Student: What surface of the target does this nanobody cover?

Tutor: A mostly helical face of a Burkholderiaceae transcriptional regulator, rich in aromatic side chains and bordered by a strand. Every structure and binding outcome here is computed, with nothing measured.

Student: The target sequence is MRSLNTRYRGFRLVASARADCDGLHAASVIIRKHGHPARSFNDLDLFHDDFDALQYATTWGRIWIEANVRSPALSQAASDR

The starting binder, numbered sequentially rather than by an antibody scheme, is QVQLVESGGGLVQAGGSLRLSCVVSGSASNIIPVGWYRQAPGKQRELVAAIFSNGATMYVDSVKGRFTISKDNAKKTVYLQMNSLKPEDTADYFCNLIVFSEYGEEVWGQGTQVTVSS

Each candidate mutates the best binder so far, the incumbent. Is Met58 to Leu with Phe100 to Arg likely to harm binding?

Tutor: Yes, likely very harmful. Met58 in CDR2 lies against the target's Trp60, Ile63 and Trp64, while Phe100 in CDR3 grazes its Thr59. The candidate has no reliable pose. Replacing a ring with a charge is the more drastic change, but neither mutation is isolated.

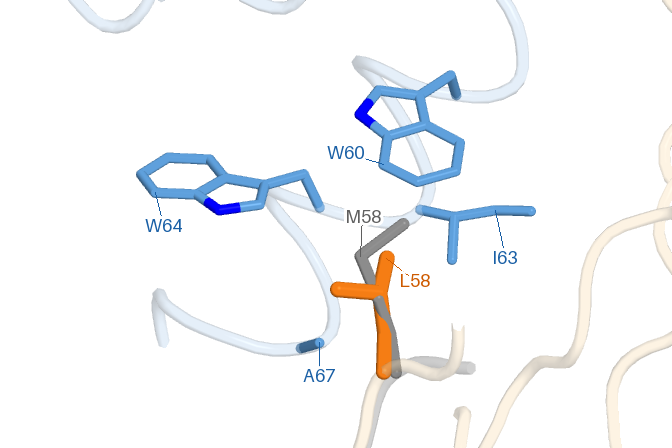
Met58 to Leu by the target's Trp60, Ile63, Trp64 and Ala67, with old side chains gray, new ones orange and target residues blue. Only one of the repeated predictions is pictured each time, with dashes for its possible hydrogen bonds; the discussion ignores those that don't recur across predictions.

Student: Would it bind better or worse after Ser53 to Tyr and Asn54 to Gly?

Tutor: Neither, it should be similar, so the incumbent stays. Tyr53 rests on the target's Phe47 and Tyr56, whereas serine only skims its Asp45 and Tyr56. Gly54 loses asparagine's hydrogen bond to the backbone of target Leu44. Gain and loss may cancel.

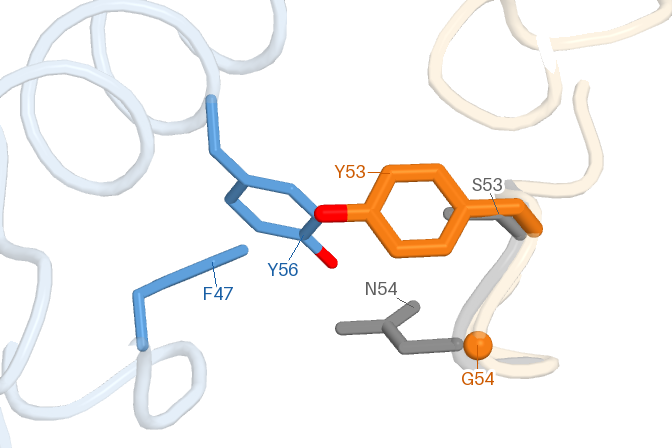
Ser53 to Tyr and Asn54 to Gly near target Phe47 and Tyr56, with the old binder laid onto the new pose.

Student: What's your verdict on Asn54 to Ser with Phe100 to Pro?

Tutor: Very unfavourable; predicted binding plunges. No dependable pose emerges. Serine may be too short to reach target Leu44, and proline removes a ring while constraining CDR3. Both candidates lacking Phe100 fare badly, which suggests it matters.

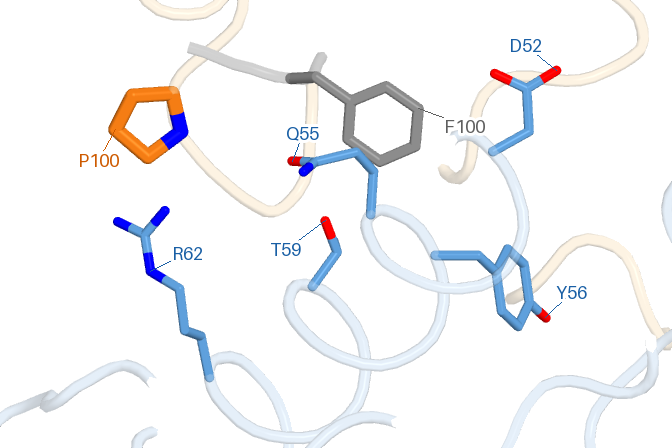
Phe100 to Pro, laid onto the earlier pose, near target Asp52, Gln55, Tyr56, Thr59 and Arg62.

Student: Is binding lost with Tyr103 to Pro and Gly104 to Pro?

Tutor: No, a large gain is predicted, making this the incumbent. Neither old residue has a steady contact, and of the prolines only Pro104 brushes the target, at Gln55. Elsewhere, framework Tyr37 gains a hydrogen bond to target Glu66, Phe100 meets target Asp52 and Glu102 meets target Phe51, though Ile98 leaves target Ile63. The prolines plausibly hold CDR3 in a shape that fits.

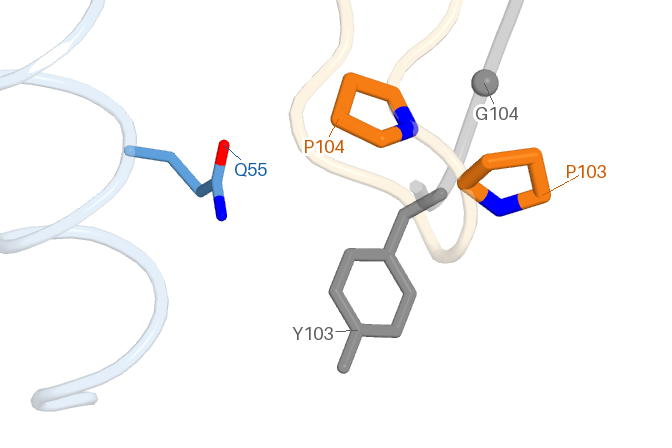
Tyr103 to Pro and Gly104 to Pro near target Gln55, with the old binder laid onto the new pose.

Student: Does Asn54 to Ile with Met58 to Val sacrifice binding strength?

Tutor: Yes, a great deal, by prediction. Ile54 leans on the target's Asp45 but loses the hydrogen bond to its Leu44. Val58 keeps target Trp60 and Ile63, yet seems too short for Trp64.

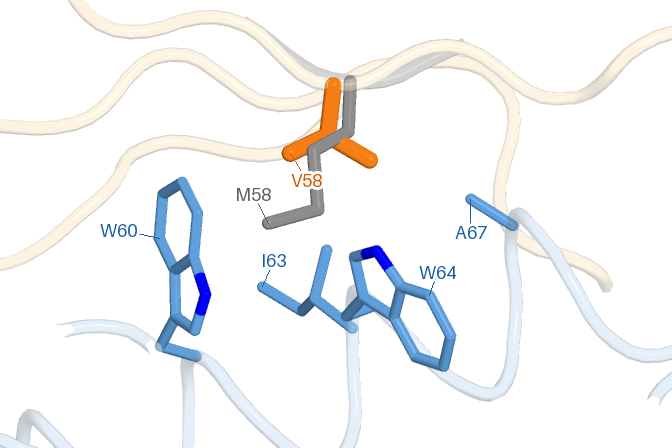
Met58 to Val beside target Trp60, Ile63, Trp64 and Ala67.

Student: Is Ala50 to Phe with Met58 to Leu likely to be harmful?

Tutor: No, likely neutral, and it isn't kept. Phe50 contacts target Ile63 as alanine does, and Leu58 retains methionine's partners, so leucine appears to fit. Phe52 gains target Thr59, while Ser53 loses a hydrogen bond to target Asp45 and Phe100 leaves target Asp52.

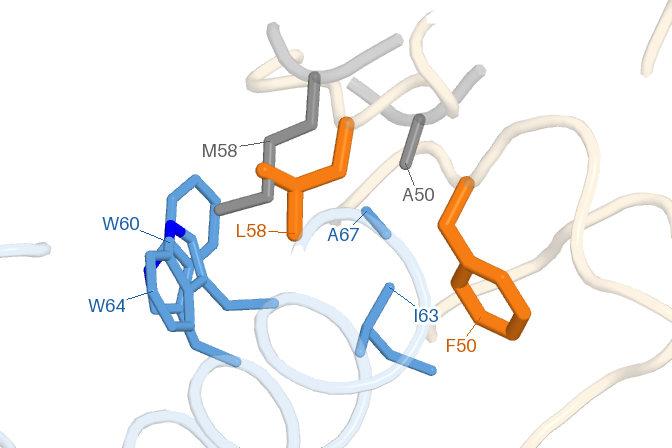
Ala50 to Phe and Met58 to Leu by target Trp60, Ile63, Trp64 and Ala67.

Student: Would binding be better or worse after Ala56 to Gly and Pro104 to Gly?

Tutor: Much worse, the predictions say. The pose becomes uncertain. Gly56 gives up the methyl group that sits on target Trp60, and Gly104 removes the proline beside target Gln55. Both glycines may also loosen their loops.

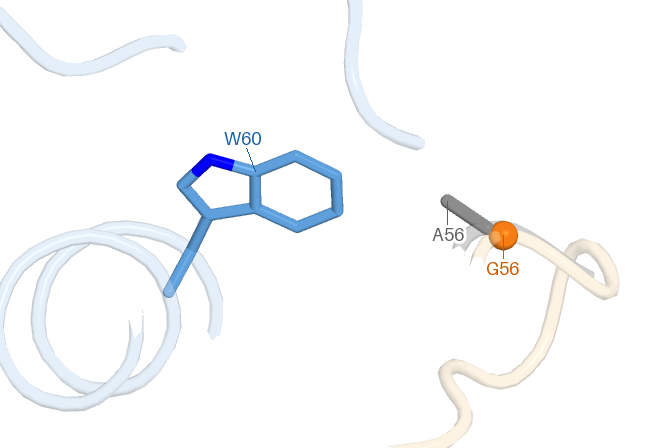
Ala56 to Gly near target Trp60, laid onto the earlier pose.

Student: How would you judge Ser53 to Lys with Tyr59 to Glu?

Tutor: Unfavourable; expected binding goes down. Lys53 trades serine's hydrogen bond to target Asp45 for a salt bridge, and also lies along target Phe47 and Tyr56. Glu59 loses tyrosine's light touch on target Ala67. Those contacts don't readily explain the decline.

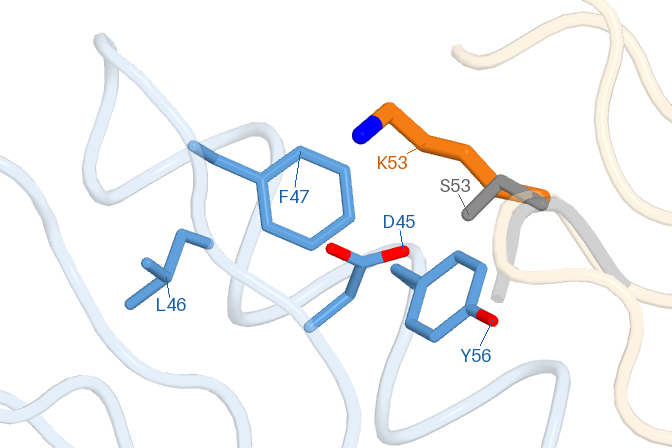
Ser53 to Lys among target Asp45, Leu46, Phe47 and Tyr56.

Student: Is binding lost with Phe52 to Tyr and Ala56 to Met?

Tutor: Yes, predicted binding declines steeply. Phe52 nestles among the target's Tyr56, Trp60 and Ile63, and Ala56 adjoins that same tryptophan. With no trustworthy pose for the candidate, I can only suspect that the hydroxyl or the longer methionine crowds this patch.

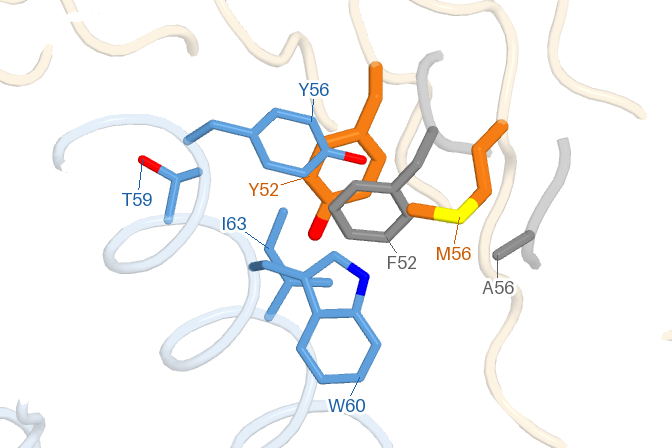
Phe52 to Tyr and Ala56 to Met by target Tyr56, Thr59, Trp60 and Ile63.

Student: Does Ser101 to Arg with Glu102 to His cost binding strength?

Tutor: No, predicted strength is preserved, and the incumbent stands. Arg101 skims target Phe51 as serine does, and His102 rests on it as glutamate does. These CDR3 positions seem tolerant of changes in charge.

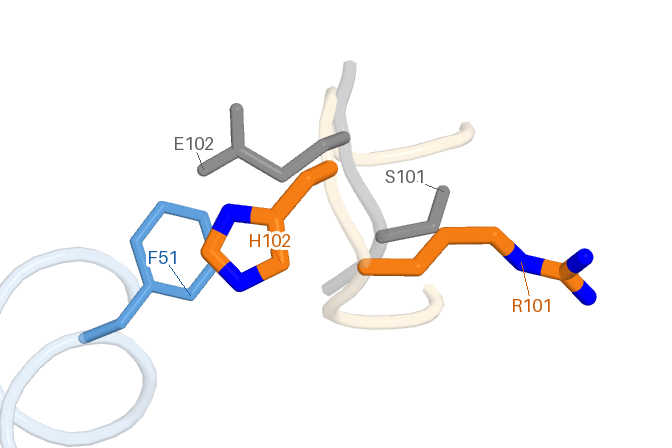
Ser101 to Arg and Glu102 to His near target Phe51.

Student: Are Asn54 to Arg and Met58 to Thr likely to hurt binding?

Tutor: Yes, likely severely. Arg54 exchanges the hydrogen bond to target Leu44 for a salt bridge with target Asp45. Thr58 leaves both target tryptophans and only grazes Ile63 and Ala67 there. As with valine, a short side chain probably covers this hydrophobic patch poorly, though position 54 changes both times.

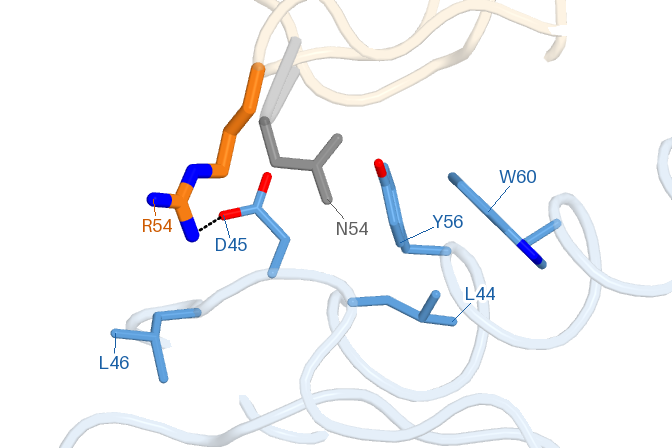
Asn54 to Arg near target Leu44, Asp45, Leu46, Tyr56 and Trp60.

Student: Would it bind better or worse with Asn30 to Ser and Glu102 to Leu?

Tutor: Neither, it should be about the same, so these aren't kept. Position 30 in CDR1 makes no lasting contact either way. Leu102 takes over glutamate's contact with target Phe51, and being more hydrophobic brings no evident benefit.

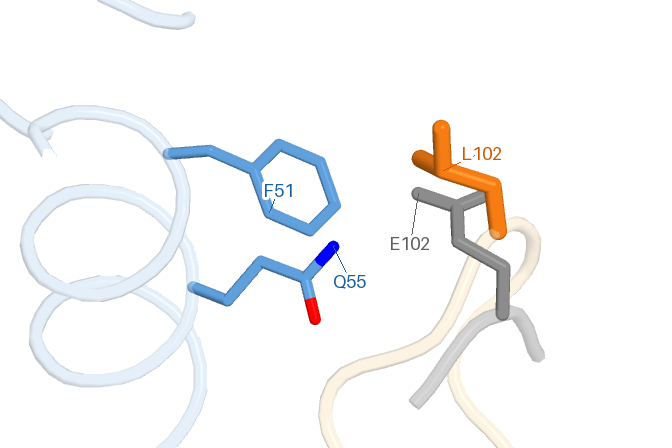
Glu102 to Leu beside target Phe51 and Gln55.

Student: What verdict would you give Ser53 to Asp with Tyr59 to Asn?

Tutor: Strongly unfavourable in the predictions. Asp53 loses the hydrogen bond to target Asp45, perhaps because like charges repel, and Asn59 no longer reaches target Ala67. Both candidates replacing Tyr59 decline, so that loss may contribute.

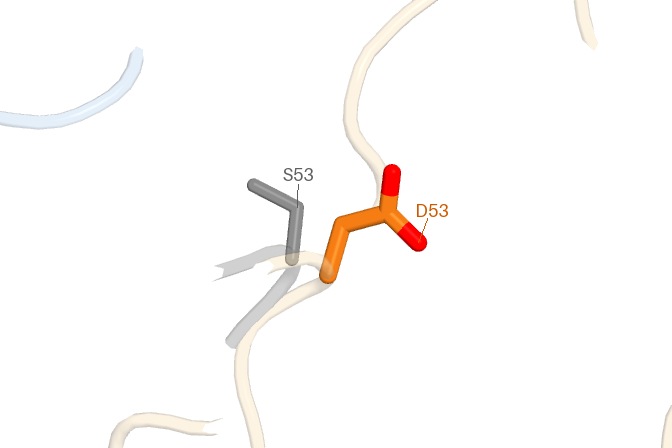
Ser53 to Asp, with the old binder laid onto the new pose and no target residue close enough to draw.

Student: Is binding lost with Ser101 to Gly and Glu102 to Arg?

Tutor: No, a gain is predicted, and this becomes the incumbent. Where serine brushes target Phe51, Gly101 makes a backbone hydrogen bond to target Gln55, possibly because glycine allows a different turn. Arg102 keeps the Phe51 contact, and its positive charge may suit the acidic surroundings.

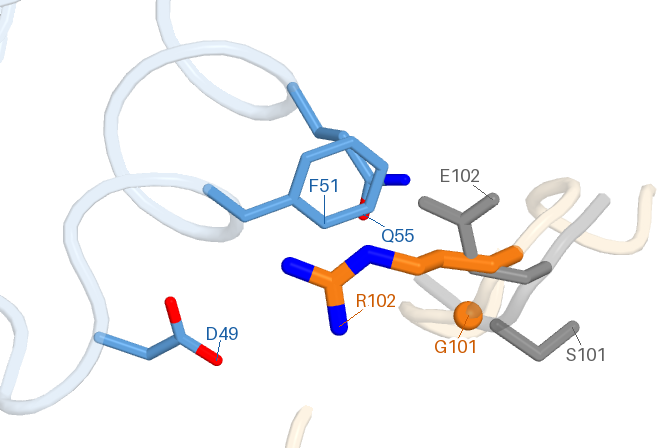
Ser101 to Gly and Glu102 to Arg near target Asp49, Phe51 and Gln55.

Student: Does Pro33 to Ala with Met58 to Leu sacrifice strength?

Tutor: No, predicted strength improves, and both are carried forward. In CDR1, proline's contact with target Thr59 gives way to alanine's faint one with target Ile63. Leu58 keeps target Trp60, Ile63 and Trp64. Framework Leu47 now reaches target Ile63, and Asn54 settles against target Asp45. The binder may seat more snugly, though neither mutation can claim the credit alone.

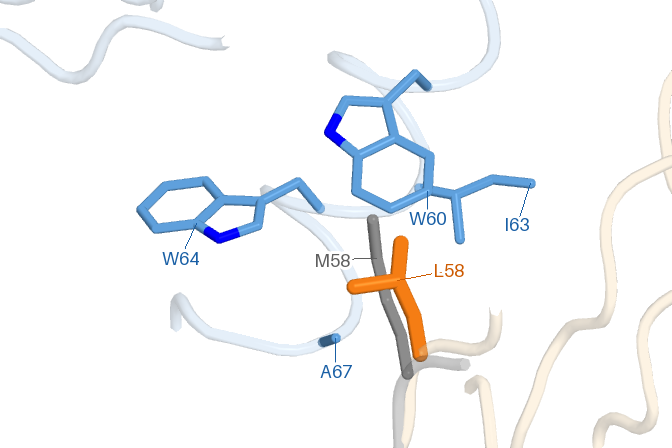
Met58 to Leu against target Trp60, Ile63, Trp64 and Ala67.

Student: Is Phe52 to Tyr with Gly101 to Gln likely to be harmful?

Tutor: Yes, likely very harmful. Tyr52 adds a hydrogen bond to target Trp60's backbone but drops target Thr59. Gln101 loses the bond to target Gln55 and merely skims target Phe51. Leu47, Leu58 and Ile98 also come off the target's Ile63, Trp60 and Thr59, respectively. Accommodating the hydroxyl may displace the surrounding packing.

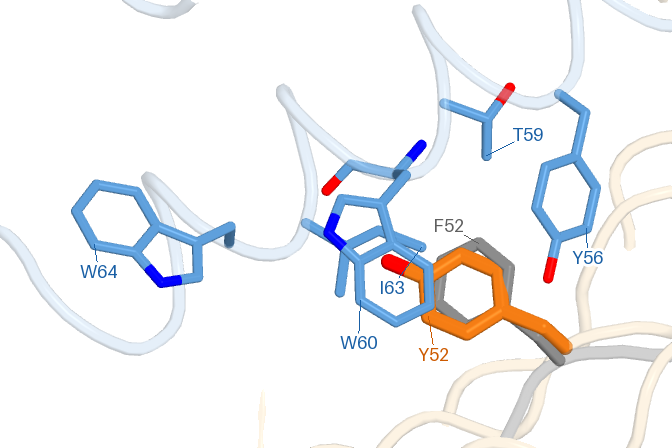
Phe52 to Tyr among target Tyr56, Thr59, Trp60, Ile63 and Trp64.

Student: Better or worse binding after Phe52 to Val and Leu58 to Asp?

Tutor: Far worse, as modelled. No convincing pose remains. Both original residues cover the target's Trp60 and Ile63. Valine probably leaves a gap, while aspartate brings charge to a nonpolar surface.

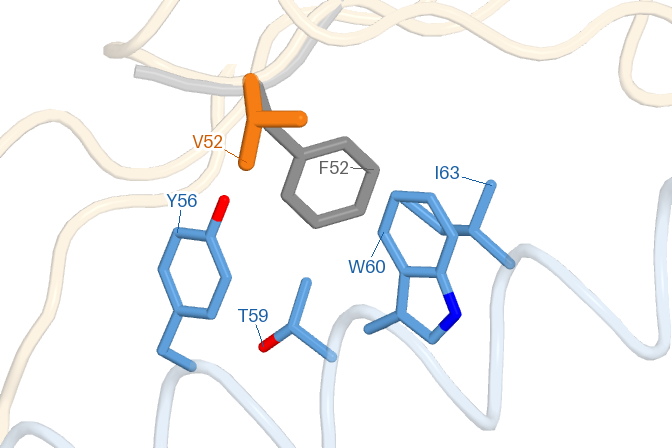
Phe52 to Val, laid onto the earlier pose, by target Tyr56, Thr59, Trp60 and Ile63.

Student: And your verdict on Thr57 to Ser with Gly101 to Val?

Tutor: Unfavourable; predicted binding falls. Ser57 loses threonine's slight contact with target Trp60. Val101 only grazes target Gln55, without the backbone hydrogen bond, and Glu106 loses its salt bridge to target Arg62. Branched valine may resist the turn that glycine permits.

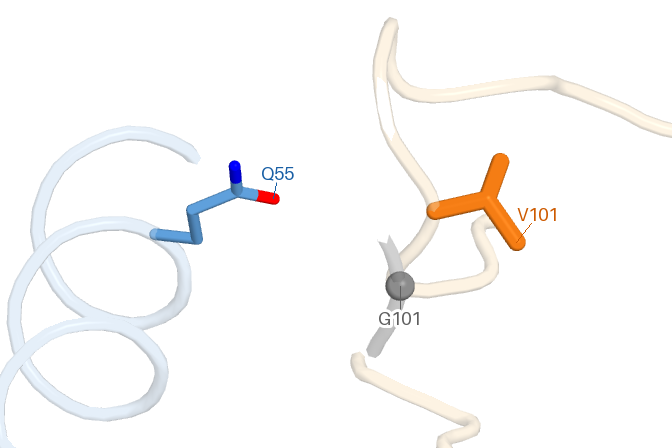
Gly101 to Val beside target Gln55.

Student: Which design comes out best overall?

Tutor: The incumbent carrying Ala33, Leu58, Gly101, Arg102, Pro103 and Pro104. It has a confidently modelled interface and is predicted to bind far better than the start.

Its sequence is QVQLVESGGGLVQAGGSLRLSCVVSGSASNIIAVGWYRQAPGKQRELVAAIFSNGATLYVDSVKGRFTISKDNAKKTVYLQMNSLKPEDTADYFCNLIVFGRPPEEVWGQGTQVTVSS

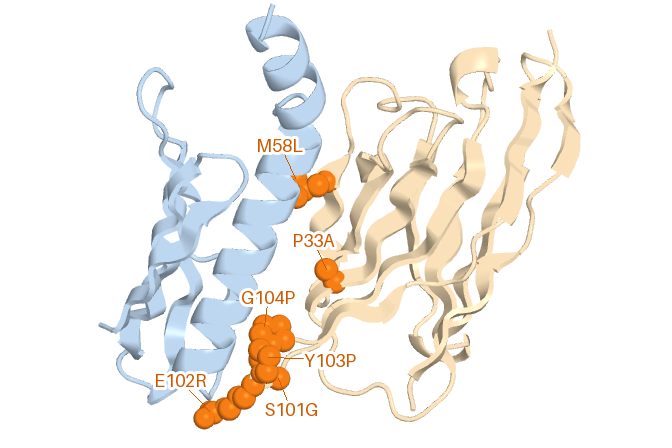
The final complex, with the target pale blue, the binder pale orange and side chains that differ from the start as orange spheres.

Student: So what does this target want from a binder?

Tutor: The predictions favor hydrophobic cover for its Tyr56, Thr59, Trp60, Ile63 and Trp64, supplied by the binder's Phe52, a small Ala56, and leucine or methionine at 58. At the edges, Asn54 hydrogen-bonds to target Leu44 and Tyr56, and framework Tyr37 to target Glu66.

In CDR3 they favor Phe100 against target Phe47, Asp52, Gln55 and Tyr56, glycine at 101 for the backbone bond to Gln55, and prolines at 103 and 104, with Glu106 pairing with target Arg62. Position 102 accepts varied side chains against target Phe51.

They disfavor candidates that replace Phe52, Ala56, Tyr59 or Phe100, or put short or polar residues at 58. New salt bridges to target Asp45 don't rescue a candidate. Since the mutations come in pairs, each single-position preference remains an inference.